# Interface substitutions in a minibinder against an Agaricomycetidae DRBM domain-containing protein

Target, a DRBM domain-containing protein (possibly one domain of it): MSSLNHPRTLLNNALQPMYGAAVHDHVRWEVYSQGPSNATTWYATIYIDDQNFGYASAPTRGAAQDAAAQQAYEHLKREKSTQSDL

Starting 68-residue minibinder: SWYVINNIMTVELEDGGEVTFKASPKKLEIIERDLREAIASGAPPGRIRMLRRMKEDFEEYLRAKAAQ

This is the structural model for those sequences.
């Protein structure tokens, strides 16, 4: 099974032109779980420069973080598009 | 547990989760506001646990810093 779409990698690559080596200084996570051990839901929120860029839940921590990172990537793309006034 | 490196606080949660934030002068007020709003809105218990841990650990950090 191919894993060509890595949301965290997509996001990091999109942030590289903006922050270079300092990307990790601009990205903050809130990651926690809910429910009993046999029915756990993980929640992940990602902030970039103190702004909420993504929020997701999933059965595993990694999946929740991947989903939040994908949302942040899509959010960043929209902001770059809107900075080009029509 | 918690630690602060370069003014960035990391709080490790009991469930294996984590939260990171800047240890800025006004952060305690922000955490307390967020906790009040989460309780008032009936947020999930996991989020409330996270916010309580953030508050407790940041208060501990501030006490330790003041004792230096």
């Amino acid at each position: 099974m191919s894993s060509l779409n890595h949301p965290r990698t997509l996001l990091n690559n999109a942030l590289q032109p903006m922050y270079g080596a300092a990307v990790h200084d601009h990205v903050r996570w809130e990651v926690y779980s809910q429910g009993p051990s046999n029915a756990t839901t993980w929640y992940a929120t990602i902030y970039i420069d103190d702004q909420n860029f993504g929020y997701a839940s999933a059965p595993t921590r990694g999946a929740a973080q991947d989903a939040a990172a994908q949302q942040a990537y899509e959010h960043l793309k929209r902001e770059k598009s809107t900075q080009s006034d029509l | 547990s918690w630690y602060v490196i370069n003014n960035i606080m990391t709080v490790e949660l009991e469930d294996g989760g984590e939260v990171t934030f800047k240890a800025s002068p006004k952060k305690l007020e922000i955490i307390e506001r967020d906790l009040r709003e989460a309780i008032a809105s009936g947020a999930p218990p996991g989020r409330i646990r996270m916010l309580r841990r953030m508050k407790e650990d940041f208060e501990e950090y501030l006490r330790a810093k003041a004792a230096q």

The site centered on a target strand. The binder's third strand paired with it, T20 and E18 making backbone hydrogen bonds to target W29 and V31. Binder E18 and R47 formed salt bridges with target R61 and E30, respectively, while binder loops and the second helix met target Y32, S33, Q34 and W42.

All structures and effects on binding were computational predictions, not measurements.

## Candidate 1: D to L at position 15, G to F at position 46

With these substitutions, the binder's predicted hold loosened greatly, and no reliable pose emerged. Binder D15 had hydrogen-bonded to target S33, and the G46 backbone to target Q34. Leucine lacks a polar side chain, and phenylalanine may have crowded a close approach.

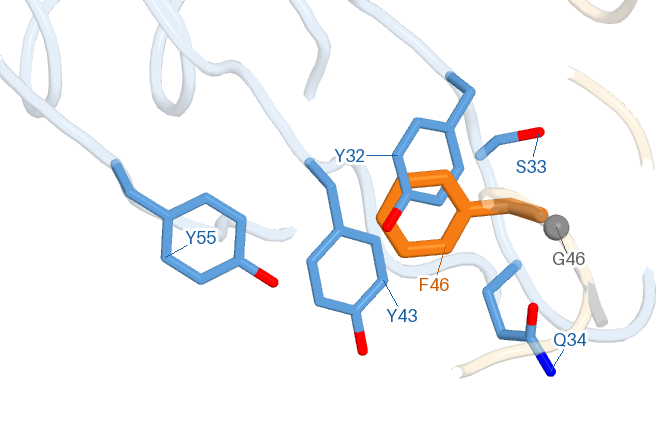
G to F at position 46, overlaid on the earlier pose near target S33 and Q34, with the old side chain gray, the new orange and target residues blue. In every panel, a dashed line is a polar contact in that particular model; the description keeps to bonds found in a majority of the models.

## Candidate 2: K to L at position 22, G to K at position 46

The model indicated a much weaker interface and could not place the binder confidently. Binder K22 had only grazed target R28, so added bulk at 46, beside target Q34, seemed the likelier cause.

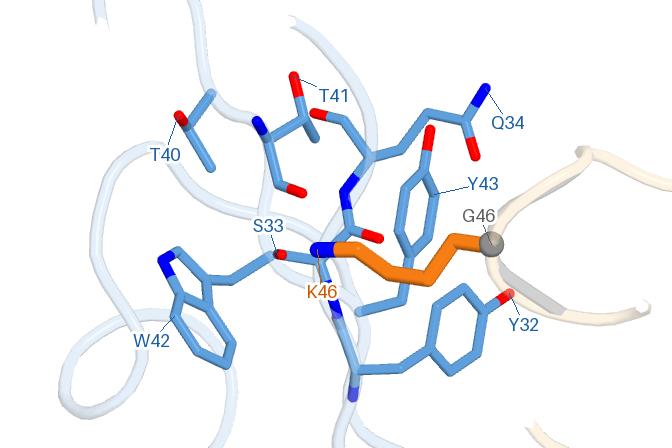
G to K at position 46, overlaid on the earlier pose near target Q34 and Y43.

## Candidate 3: T to Y at position 20, F to D at position 21, R to M at position 47

Estimated affinity fell far below that of the starting design, and the pose was uncertain. Methionine could not reproduce binder R47's salt bridge to target E30. Binder F21 had scarcely met the target, but a charge there may have disturbed the binder's fold.

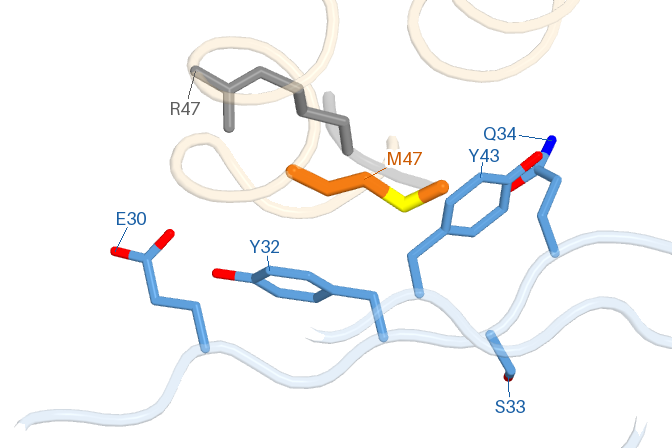
R to M at position 47, with target E30 and Y32.

## Candidate 4: D to S at position 15, E to M at position 18, F to Y at position 21

The modelled grip slackened sharply. Binder S15 still lay against target W42 but lost the hydrogen bonds to target S33. Binder M18 kept the strand pairing and traded the salt bridge with target R61 for packing against W29 and V31, while binder Y21 remained peripheral. Nonpolar contact apparently did not repay the polar losses.

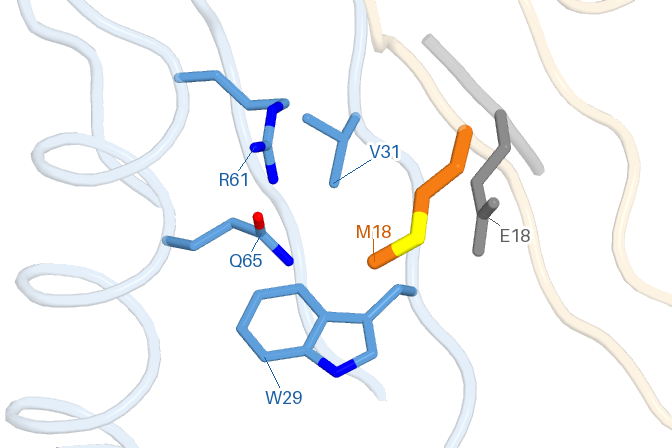
E to M at position 18, with target W29, V31 and R61.

## Candidate 5: T to D at position 20, P to L at position 44

The model predicted a stronger interface, making this the best design so far, and both substitutions were carried forward. Binder D20 kept the hydrogen bonds to target W29 and added packing against R28, plausibly helped by their opposite charges. Binder L44 retained contact with target Q34 and reached Y43, whose ring suits a hydrophobic neighbor. Binder E18 also settled against target R61. Neither substitution could be credited alone.

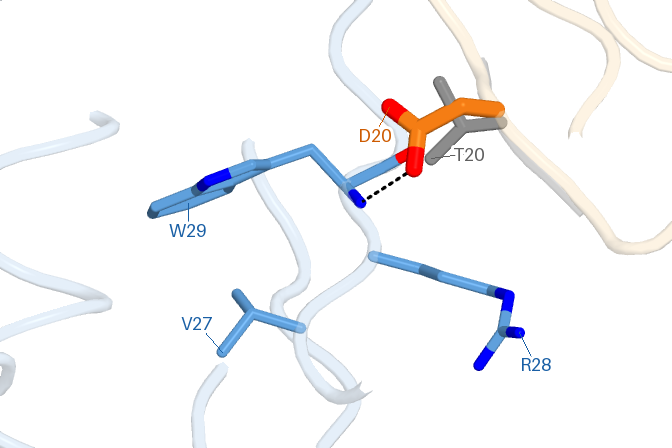
T to D at position 20, with target R28 and W29.

## Candidate 6: E to S at position 18, D to I at position 20

Affinity was estimated to be lower than that of candidate 5. Strand pairing survived, but binder S18 offered target R61 a hydrogen bond in place of a salt bridge. Binder I20 lost the packing against target R28 and the side-chain hydrogen bond to W29. Either substitution could have accounted for the drop.

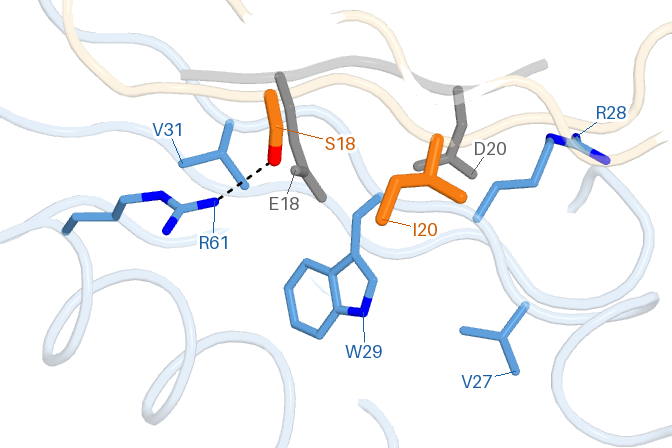
E to S at position 18 and D to I at position 20, with target R28, W29 and R61.

## Candidate 7: D to W at position 20, L to V at position 44, R to Y at position 47

With these changes, the computed hold became much looser. Binder W20 leaned on target W29 instead of R28, and the shorter binder V44 no longer reached target Y43. Binder Y47 stayed against target Y32 but lost the salt bridge to E30, suggesting that packing alone was insufficient there.

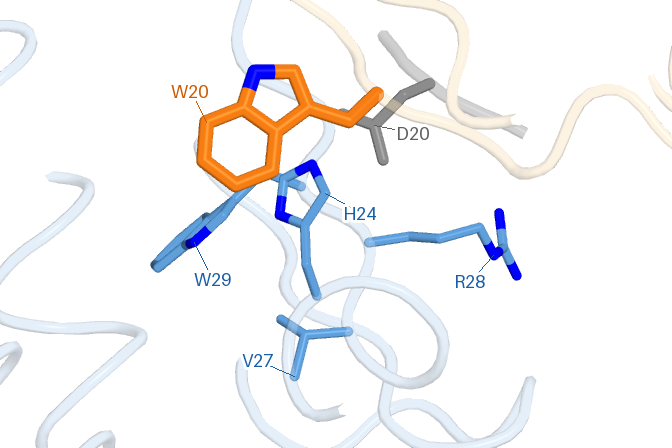
D to W at position 20, with target R28 and W29.

## Candidate 8: D to E at position 20, F to L at position 21, R to L at position 49

The model called the interface far weaker, with no dependable pose. Glutamate kept the charge at binder position 20 but may have been too long to bond with target W29's backbone. Leucine could not replace binder R49's hydrogen bond to target S33.

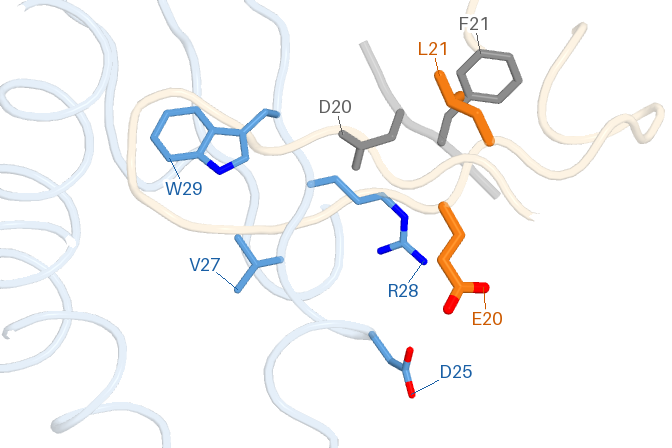
D to E at position 20 and F to L at position 21, overlaid on the earlier pose near target R28 and W29.

## Candidate 9: F to Y at position 21, R to L at position 47

Predicted affinity was far below that of the best design so far, and placement was unreliable. Leucine removed the positive charge facing target E30, a plausible cause, although the new hydroxyl at binder position 21 may also have mattered.

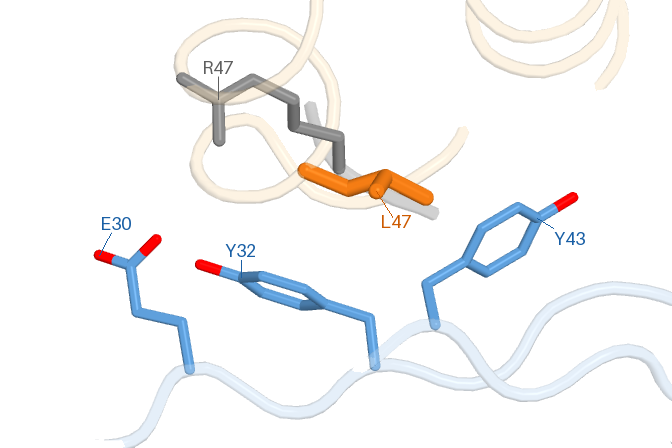
R to L at position 47, with target E30 and Y32.

## Candidate 10: D to V at position 15, E to Y at position 18, F to Y at position 21

The expected hold weakened drastically, leaving no trustworthy pose. As in candidate 4, the binder lost the carboxylates that had engaged target S33 and R61, and these replacements apparently could not compensate either.

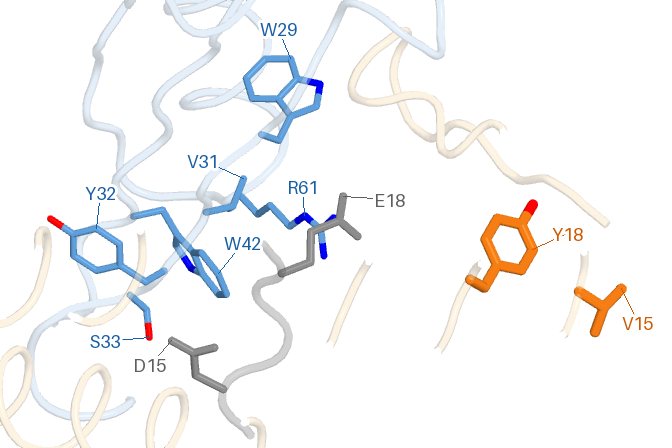
E to Y at position 18 and D to V at position 15, overlaid on the earlier pose near target S33 and R61.

## Candidate 11: G to S at position 17, F to R at position 21, L to A at position 44

The model pointed to a much weaker interface of uncertain geometry. Alanine probably could not match binder L44's reach to target Y43. Binder G17 and F21 had only brushed the target, so their contacts explained little.

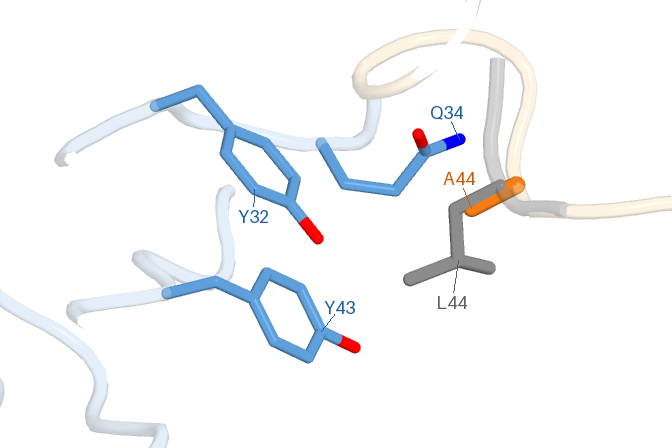
L to A at position 44, overlaid on the earlier pose near target Q34 and Y43.

## Candidate 12: E to R at position 18, D to F at position 20, L to A at position 44

This variant's estimated affinity was much lower than candidate 5's. Binder R18 put a positive charge beside target R61, likely turning attraction into repulsion. Binder F20 rested on target W29 rather than R28. Binder A44 lost target Y43 and barely reached Q34, against which binder P45 no longer packed.

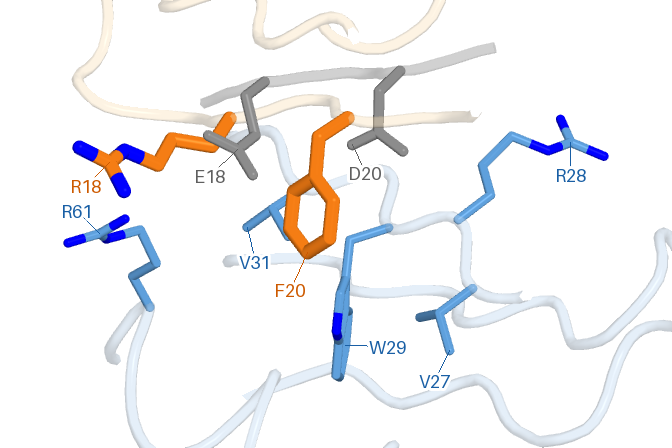
E to R at position 18 and D to F at position 20, with target W29 and R61.

## Candidate 13: R to V at position 47, R to S at position 49

With both arginines replaced, the predicted grip loosened severely, and no convincing pose formed. The short, neutral replacements probably left the binder's second helix without its polar links to target E30 and S33.

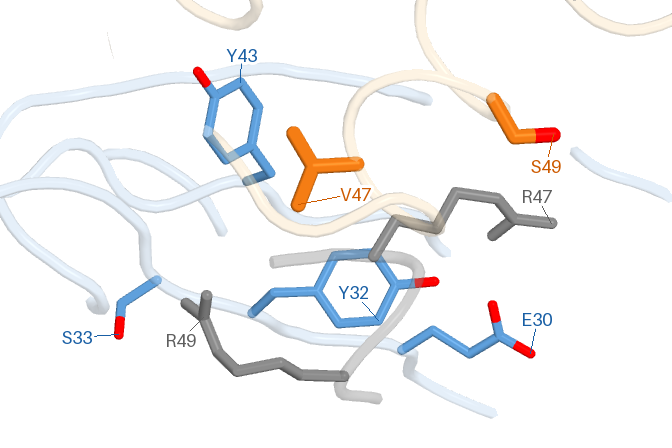
R to V at position 47 and R to S at position 49, with target E30 and S33.

## Candidate 14: D to E at position 20, R to N at position 47

The model judged the interface greatly weakened and did not settle on a pose. Asparagine is polar but cannot form a salt bridge with target E30. The longer acid at binder position 20 may have contributed too.

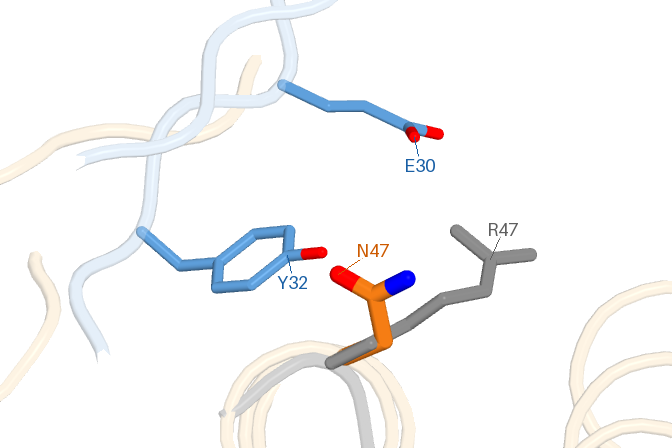
R to N at position 47, overlaid on the earlier pose near target E30 and Y32.

## Candidate 15: G to N at position 17, P to L at position 45

Computed affinity dropped far below that of the best design so far, with the binder's placement in doubt. Binder G17 had skimmed target V31, W42 and R61, and binder P45 had rested against target Q34. Glycine and proline have distinctive backbone preferences, so replacing them may have altered local shape.

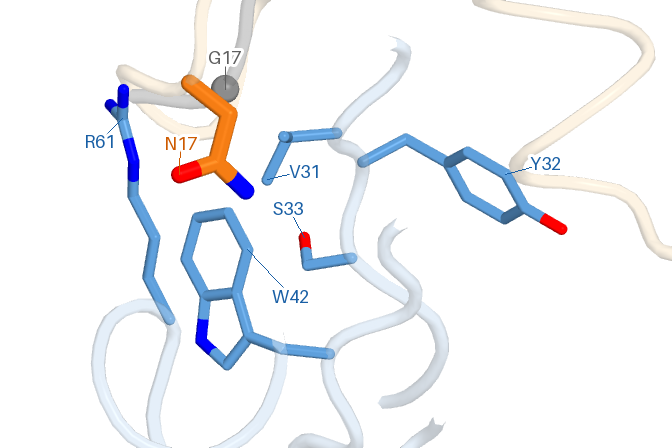
G to N at position 17, overlaid on the earlier pose near target V31, W42 and R61.

## Candidate 16: D to N at position 15, D to I at position 20, K to P at position 22

With these substitutions, the predicted hold tightened greatly, and all three were carried forward. Binder P22 packed against target D25, and proline may also have stiffened the strand. Elsewhere, binder I8, F21 and K27 gained packing against target H24, R28 and D50, respectively.

Binder N15 kept a hydrogen bond to target S33 and contact with W42, while binder I20 kept only its backbone pairing with target W29. Binder positions 15 and 49 lost their bonds to target S33's backbone, and binder P45 its packing against target Q34. The broader footprint apparently outweighed these losses. I20 had also appeared in candidate 6, which fared worse, hinting at a role for P22 or N15, though neither was isolated.

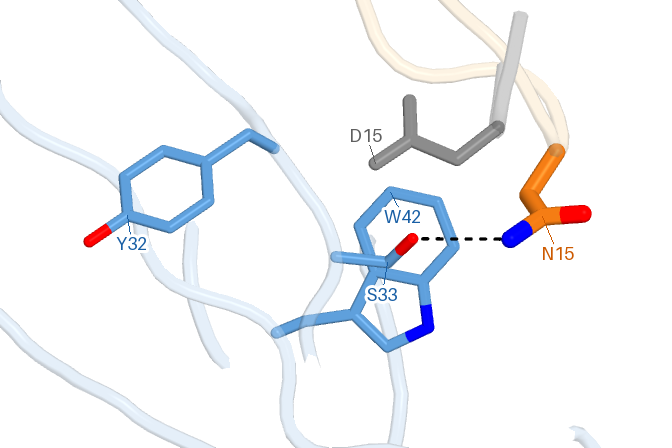
D to N at position 15, with target S33 and W42.

## Candidate 17: E to W at position 18, R to E at position 47

The model predicted a far weaker interface than candidate 16's, without a credible pose. The substitutions removed the salt-bridge partners of target R61 and E30, and binder E47 would probably repel the latter.

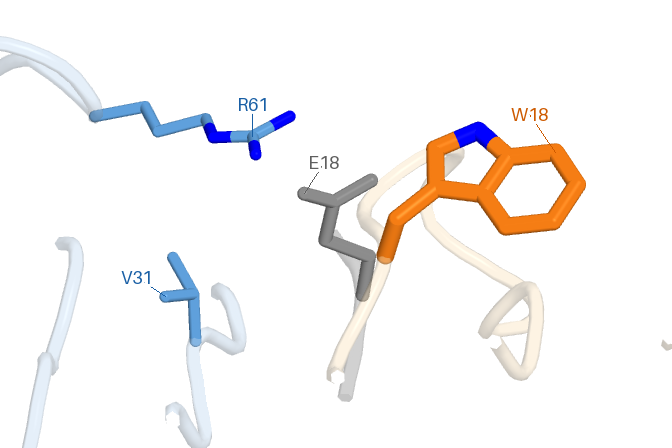
E to W at position 18, overlaid on the earlier pose near target V31 and R61.

## The resulting design

Candidate 16 was the best overall: SWYVINNIMTVELENGGEVIFPASPKKLEIIERDLREAIASGALPGRIRMLRRMKEDFEEYLRAKAAQ

It differed from the start by D to N at position 15, T to I at position 20, K to P at position 22 and P to L at position 44. Its predicted binding was far better, and its interface was modelled confidently.

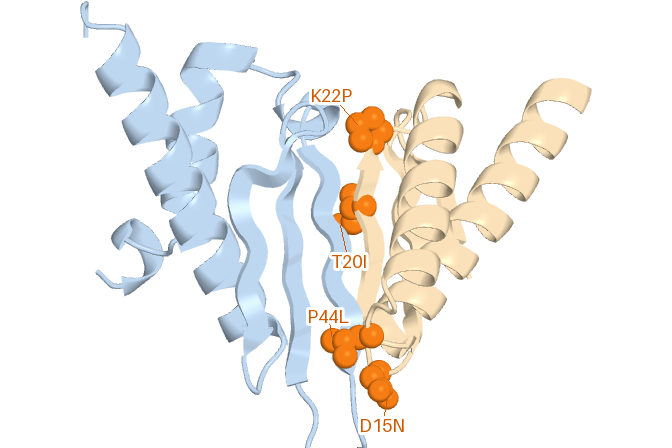
The final complex, with the target pale blue, the binder pale orange and side chains that differ from the start as orange spheres.

## What this target wants from a binder

The predictions favored a binder strand paired with target W29 and V31, flanked by complementary charges: binder E18 against target R61, and binder R47 against target E30. Every candidate replacing either residue fared worse, though always alongside other substitutions. Binder V19, M50 and M54 supplied nonpolar packing around target E30, and binder K27 formed a salt bridge with target D50.

At the edges, the favored design had a small hydrogen-bonding side chain at 15 for target S33, leucine at 44 reaching target Y43, and proline at 22 against target D25. Position 20 paired through its backbone and accommodated aspartate or isoleucine, depending on context.

The predictions argued against neutral or reversed charges at 18 and 47, hydrophobic residues at 15, aromatics or glutamate at 20, and valine or alanine at 44. With the same caution about combined substitutions, they favored keeping binder F21 and leaving the glycines at 17 and 46 free of added bulk.